Biochemist: The target is a (2Fe-2S)-binding protein from Streptomycetaceae: MTDPGPASGDAPTGLLAAVGPYFAVRQGVPGEPPPAGLRPLRELYATGPGSALAERIPLVAERLGTAEPRVAASVLHLGLAARLWSVALGAAVLGAAVPDLHPDRTHAALPPQGPIDLWLPAAGPATRPASAVELRRVVVAENLVPLAAAVRSVTPVSEGLLWGNAASALAGALRVLHQHVCGTRPAAARAAHRFTDDLLALDPLADAGTLTCTGAAGPPAFRRTSCCLYYRVGPGAGICGDCVFDAPPARPARP

The starting nanobody, numbered sequentially along its chain, is: QVQLVESGGRLVQTGGSLRLSCAASGDTFIISVMGWFRQAPGKEREFVAAIIWGDGRTYYADSVAGRFTISRDNAKNTVALQMNSLKPEDTAIYYCAAFDDLGFGGDYNYWGQGTQVTVSS

Modelled complex:
Amino acid sequence: MTDPGPASGDAPTGLLAAVGPYFAVRQGVPGEPPPAGLRPLRELYATGPGSALAERIPLVAERLGTAEPRVAASVLHLGLAARLWSVALGAAVLGAAVPDLHPDRTHAALPPQGPIDLWLPAAGPATRPASAVELRRVVVAENLVPLAAAVRSVTPVSEGLLWGNAASALAGALRVLHQHVCGTRPAAARAAHRFTDDLLALDPLADAGTLTCTGAAGPPAFRRTSCCLYYRVGPGAGICGDCVFDAPPARPARP
Amino acid sequence: QVQLVESGGRLVQTGGSLRLSCAASGDTFIISVMGWFRQAPGKEREFVAAIIWGDGRTYYADSVAGRFTISRDNAKNTVALQMNSLKPEDTAIYYCAAFDDLGFGGDYNYWGQGTQVTVSS
């Protein structure tokens, strides 16, 4: 792993906590060891049988009442992506800094249910303004790529489904953050929307969907361009909130 | 489908204490986070406190940290908000909210109808 220098900055933990639990994160001070019970985030990205995901997916399936590991894998993946995007987008918008989420330096624990517990190392003040390119590196390249590989190593889900989930998770983080700031910090709401537009224009999210604004004060809306193959694998499969269809479509636009 | 019902809101003196309760019913197995929001007249709804269902982590708005405590009751489908050292600024309708694992993007999906808390000077 490389130390990318001071592109990352300390997360604005108080402001993030005020948005909600998917945004809330703990951060260490210099020299502080991670809390007991947390493991390096990279261990979540281990592949194959015996991995954390291989052990977790059956538990998620049991909670959801589904016999299909792919349903559980998709839901778990979406939740993890939502956690990462929420922290990253929130920090960029509220703190003007890209947080350090590198899997070797970030520590995590999977609760029985709910957002993962995250602890970030101290990063110090950021030396560059937050940008969509840096957010993509931190969230997509360093985290979502190895996560997708880990999920696919234990379940037969497509990359298209997982990148659709990643885009939906980003749009959801935008909606939550927008609702939090739109009345009191309209410049922050506009910044959140601009970051999301820019991220959705970058690979691998570039063909995942379209973000729209419904009027001047309307909440952001996202529509996936690929149909979620996931809903086709079981009765009552989860339909993401970003589908435009009330019933399963015949085929996705992009395989 | 999850239904949330708040209780315990009433009039209380400055410096006093009050305990709110929220009972969840229906498909409660999907709940991953429960929390409290509040809305004073003419103001935006604001976050107060949340508890992660699975491991009990808690989060508080700065304005209530140290004075309010969120907890789960002995019944796993109930959360409580203990409010101490109440101030007139705490006067609001308090809403229970829940977040499910099946939602996208971590948005609170379920809301109660609210319970009024009034703190008199």

Structural biologist: All structures and binding changes here are computed from modelled interfaces, not measured.

Biochemist: The binder's D101, in CDR3, forms a salt bridge with target R63. Tell me what D101K does to predicted affinity.

Structural biologist: Lowers it. The lysine only grazes target R63 and L64. Reversing the charge probably turns attraction to the arginine into repulsion, so the parent sequence stays.

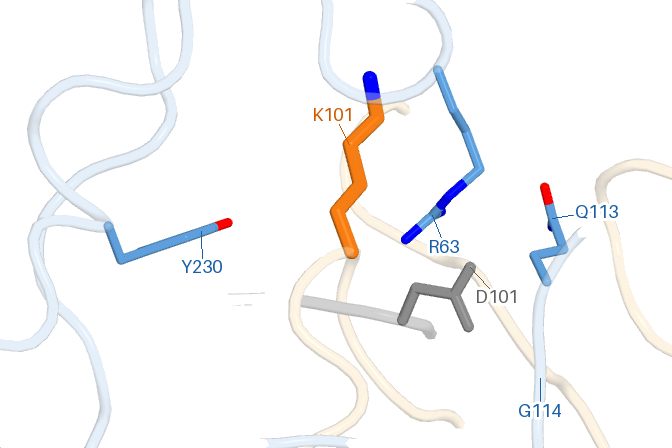
D101K near target R63, Q113, G114 and Y230, with the old side chain gray, the new one orange and target residues blue. The close-ups each come from a single predicted structure, whose polar contacts are dashed; the text counts only contacts that most of the models share.

Biochemist: In CDR2, G54 lightly touches target P112 and Q113. What is your best estimate of whether G54W strengthens, weakens or preserves binding?

Structural biologist: Weakens, by this estimate. Tryptophan packs against target P111, P112 and Q113, but binder W53 and D55 lose their packing on that loop, and F29 loses its hydrogen bond to target R63. The bulky ring seems to displace its neighbours, and the edit is dropped.

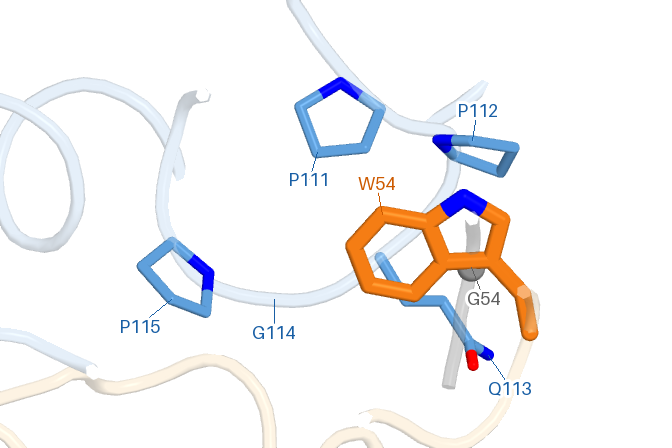
G54W beside the target loop from P111 to P115.

Biochemist: L102 in CDR3 rests against target V75. Does L102F weaken the modelled interaction?

Structural biologist: No, it is essentially unaffected. Phenylalanine also rests on V75, so this hydrophobic patch appears to accept either side chain without rewarding the larger one. Leucine stays.

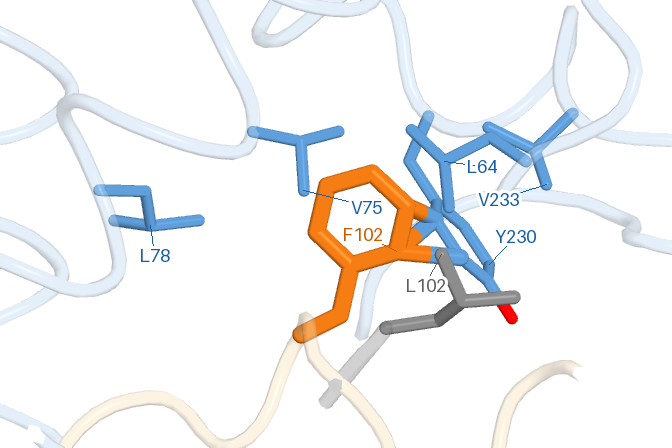
L102F among target L64, V75, L78, Y230 and V233.

Biochemist: In CDR1, F29's backbone hydrogen-bonds to target R63, while I30 brushes R63 and S32 brushes target G114. Is F29Y/I30T/S32G predicted to bind more tightly than the parent sequence?

Structural biologist: No, binding is essentially unchanged. Y29 keeps the bond and packs on target R63, L64 and V233, while T30 and G32 remain peripheral. Binder G54 and D101 gain hydrogen bonds to the target backbone. The contacts don't explain why this brings no benefit, and the candidate is set aside.

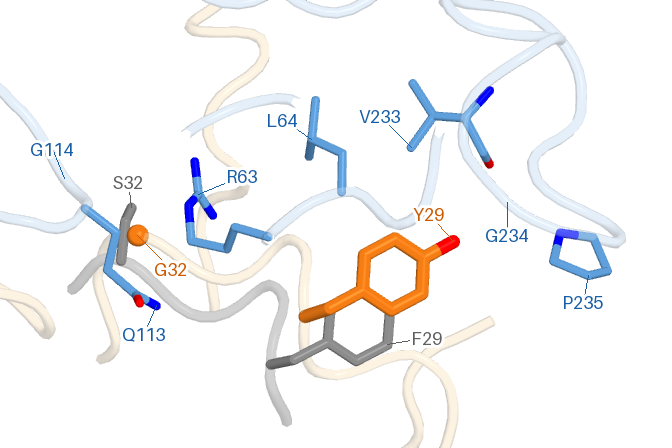
F29Y and S32G near target R63, L64, Q113, G114 and V233.

Biochemist: The backbone of binder I31 hydrogen-bonds to target Q113, and S32 skims target G114. Tell me what I31E/S32G does to computed affinity.

Structural biologist: Lowers it, so neither edit is kept. E31 loses that bond and makes no salt bridge with nearby target R63, while G32 hardly touches the target. Binder F29, W53 and D55 also lose contacts. S32G appeared in the previous, neutral candidate, which casts suspicion on the glutamate without isolating it.

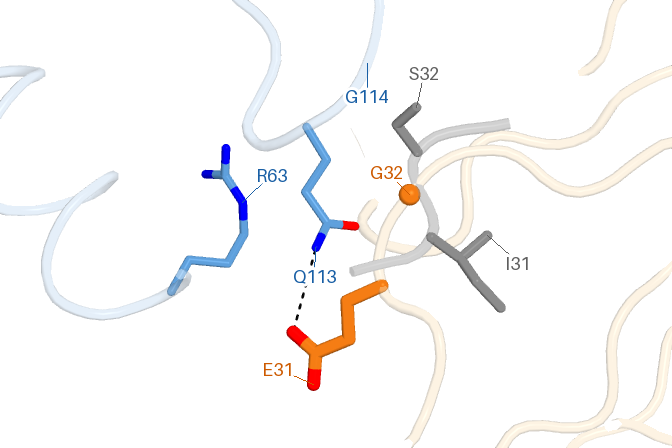
I31E and S32G beside target R63, Q113 and G114.

Biochemist: F99 in CDR3 packs against target Y22. Would you estimate that F99L strengthens, weakens or preserves binding?

Structural biologist: Strengthens, by this estimate. Leucine itself makes little contact with Y22, but binder G54 gains a backbone hydrogen bond with target Q113, and D101 packs on target V75. The smaller side chain may let the surrounding loops settle better. F99L joins the parent sequence.

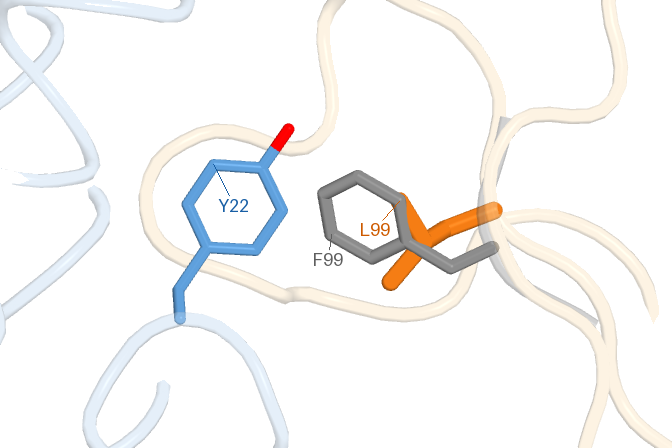
F99L next to target Y22.

Biochemist: Binder G54 now has that backbone bond, and D107 in CDR3 pairs with target R175 and packs on V176. Does G54S/D107E weaken the predicted interaction?

Structural biologist: No, it is essentially unaffected. S54 packs on target P112 and Q113 and bonds to the Q113 backbone. E107 retains the salt bridge and adds packing on R175. Binder F29, V33 and W53 lose contacts, perhaps cancelling those gains, and the parent sequence stands.

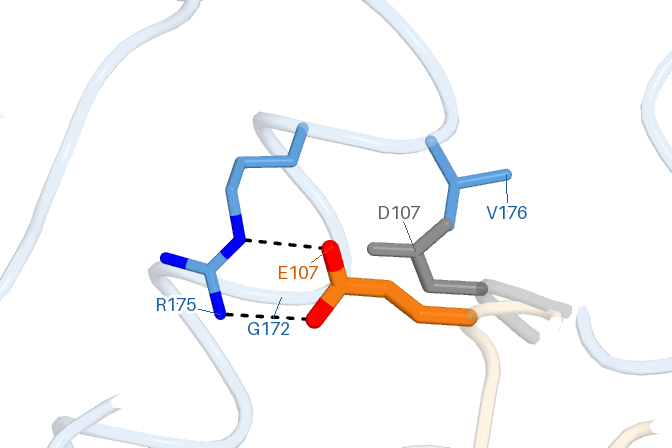
D107E beside target G172, R175 and V176.

Biochemist: I52 in CDR2 lies against target P21, G114 and P115, and G106 in CDR3 just reaches target Y22 and V176. Is I52L/G106L expected to bind more tightly than the parent sequence?

Structural biologist: No; predicted binding is far weaker. L52 keeps both prolines, and L106 packs on target Y22, A82 and G172. However, binder G54 and D100 lose hydrogen bonds to target Q113 and Y230. A side chain replacing glycine may prop the interface apart, though I52L could also be responsible. Both are dropped.

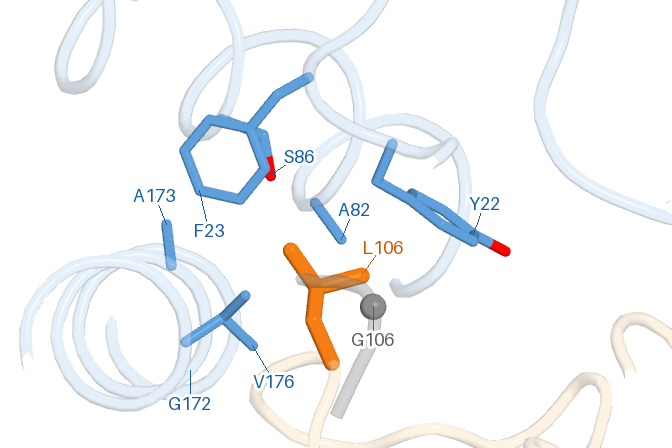
G106L among target Y22, F23, A82, G172 and V176.

Biochemist: I52L/D101Y changes that same isoleucine, along with the binder aspartate that pairs with target R63 and touches V75. Tell me what it does to predicted affinity.

Structural biologist: Lowers it sharply, and the candidate is discarded. No reliable bound arrangement emerges, so I can't describe new contacts. Tyrosine removes the charge that complements R63, which is a plausible cause, but I52L is common to both of these large losses.

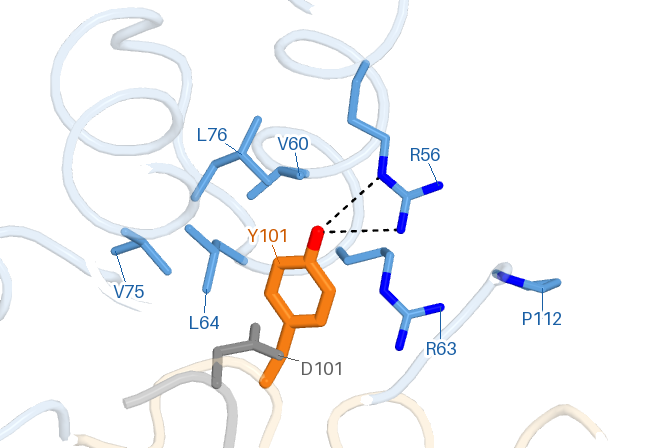
D101Y with target V60, R63, L64, V75 and P112.

Biochemist: Binder F29 contacts target R63 and L64, I31 bonds to target Q113, and Y59 in CDR2 packs on target P21 and A24. What is your estimate for F29L/I31V/Y59K: stronger, weaker or preserved?

Structural biologist: Much weaker, by this estimate, and the model cannot place the binder with confidence. Losing aromatic surface and putting a charge against proline and alanine could both be costly, but the edits can't be separated. None is kept.

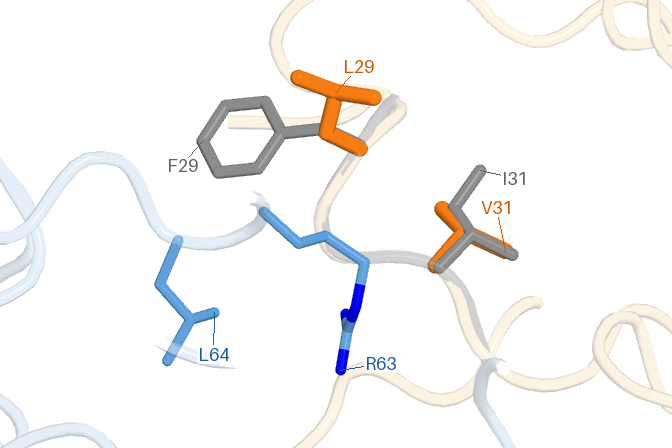
F29L and I31V laid onto the parent sequence's pose, near target R63 and L64.

Biochemist: Binder L102 now packs on target L78 and Y230, while G106 lightly touches Y22 and V176. Does L102H/G106P weaken the modelled interaction?

Structural biologist: Yes, it weakens it, and the binder shifts position. H102 touches target L64 and hydrogen-bonds to Y230, while P106 presses on target Y22, F23, G172, A173 and V176. Binder D100 loses its own bond to Y230. A polar ring in a hydrophobic patch or a stiffened loop could be responsible, and the parent sequence stays.

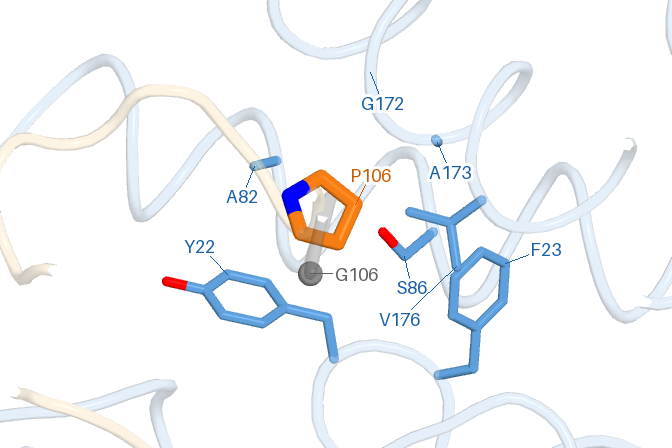
G106P among target Y22, F23, G172, A173 and V176.

Biochemist: F104 in CDR3 packs on target L78, S168 and C240 and shares a backbone hydrogen bond with A173. Binder D107 pairs with target R175. Is F104P/D107E predicted to bind more tightly than the parent sequence?

Structural biologist: Yes, it is. P104 retains only the S168 contact, while E107 keeps the salt bridge and packs on target R175 and V176. Binder L102 leaves target L78 for L64, V75 and V233. Proline may reshape the loop favorably, though neither edit appears alone. Both are carried forward.

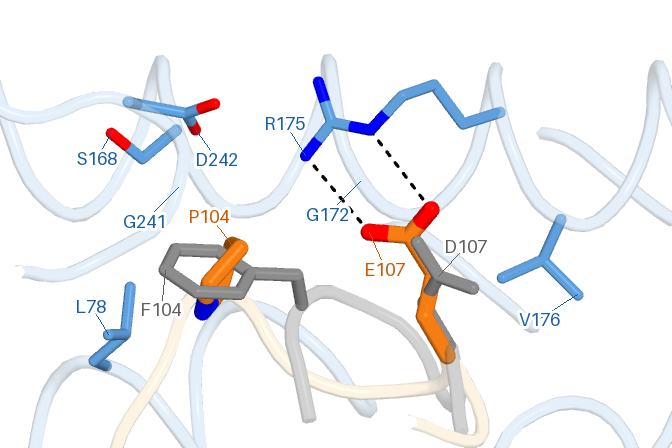
F104P and D107E near target L78, S168, R175, V176 and D242.

Biochemist: R57 in CDR2 forms a salt bridge with target D117 and bonds to the backbone of P115 and I116, though it lies near the positive target R83. Binder L99 now rests on target Y22, and P104 on S168. Tell me what R57M/L99V/P104V does to computed affinity.

Structural biologist: Lowers it greatly. M57 loses the salt bridge and hydrogen bonds, V99 scarcely reaches Y22, and V104 still touches S168. I suspect the arginine's polar contacts outweigh any repulsion, but the other edits may contribute. The candidate is dropped.

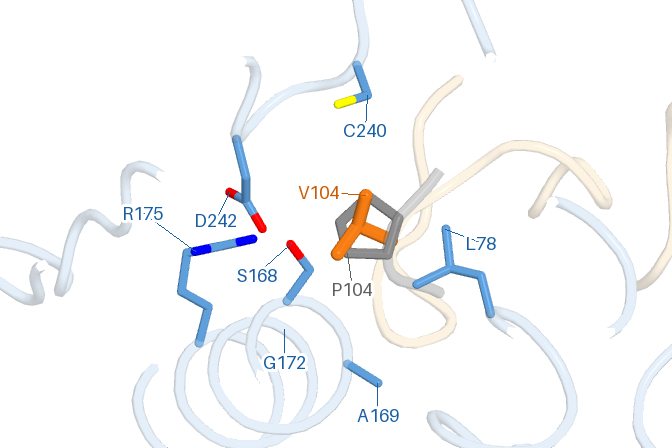
P104V near target L78, S168, A169, C240 and D242.

Biochemist: Binder I52 packs on target P21 and P115, G54 shares a backbone bond with target Q113, and D101 pairs with target R63. Could you estimate whether I52R/G54S/D101E strengthens, weakens or preserves binding?

Structural biologist: Strengthens, by this estimate, and all three are kept. R52 lies along target P111, G114 and P115, bonds to the P115 backbone and joins binder R57 in pairing with D117. S54 packs on target P112 and Q113 and bonds to the Q113 backbone, while E101 preserves the R63 bridge. Arginine's long stem and charged tip seem well suited to this loop, though the credit can't be divided.

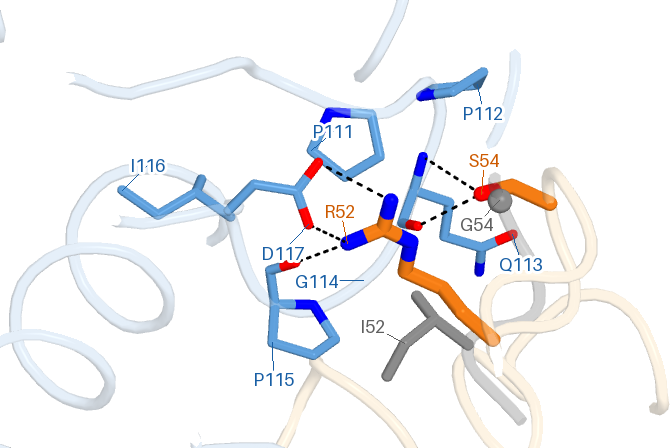
I52R and G54S along the target stretch from P111 to D117.

Biochemist: Which design is best overall?

Structural biologist: This last one, carrying I52R/G54S/F99L/D101E/F104P/D107E. It has a confidently modelled interface and is predicted to bind far better than the starting design: QVQLVESGGRLVQTGGSLRLSCAASGDTFIISVMGWFRQAPGKEREFVAAIRWSDGRTYYADSVAGRFTISRDNAKNTVALQMNSLKPEDTAIYYCAALDELGPGGEYNYWGQGTQVTVSS

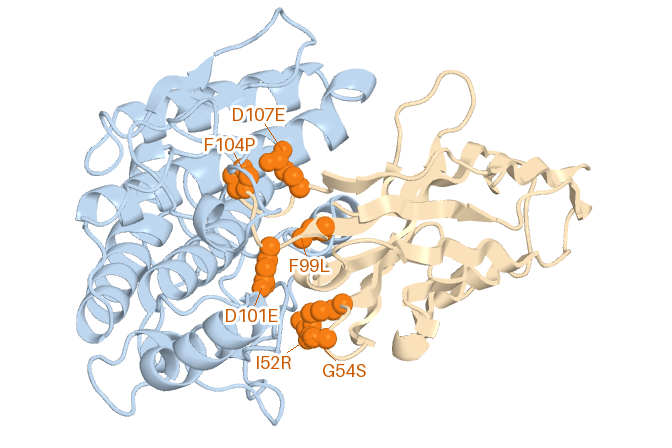
The final complex, with the target pale blue, the binder pale orange and the side chains that differ from the start as orange spheres.

Biochemist: So what does this target want from a binder?

Structural biologist: The predictions favor complementary charges: arginines at binder 52 and 57 for target D117, and acids at 101 and 107 for target R63 and R175. They also favor hydrophobic packing, with binder F47 and Y59 around target P21, leucine rather than phenylalanine at 99 beside target Y22, and leucine or phenylalanine at 102 against target V75. In the best design, the CDR1 backbone and a small serine at 54 hold target Q113, and proline at 104 rests on target S168.

The predictions disfavor lysine at 101 and tryptophan at 54. With less certainty, since these edits came in combinations, they argue against removing the charge at 57 or 101, placing leucine at 52, glutamate at 31 or histidine at 102, and replacing G106. Extra contact by one side chain often comes at the expense of its neighbours.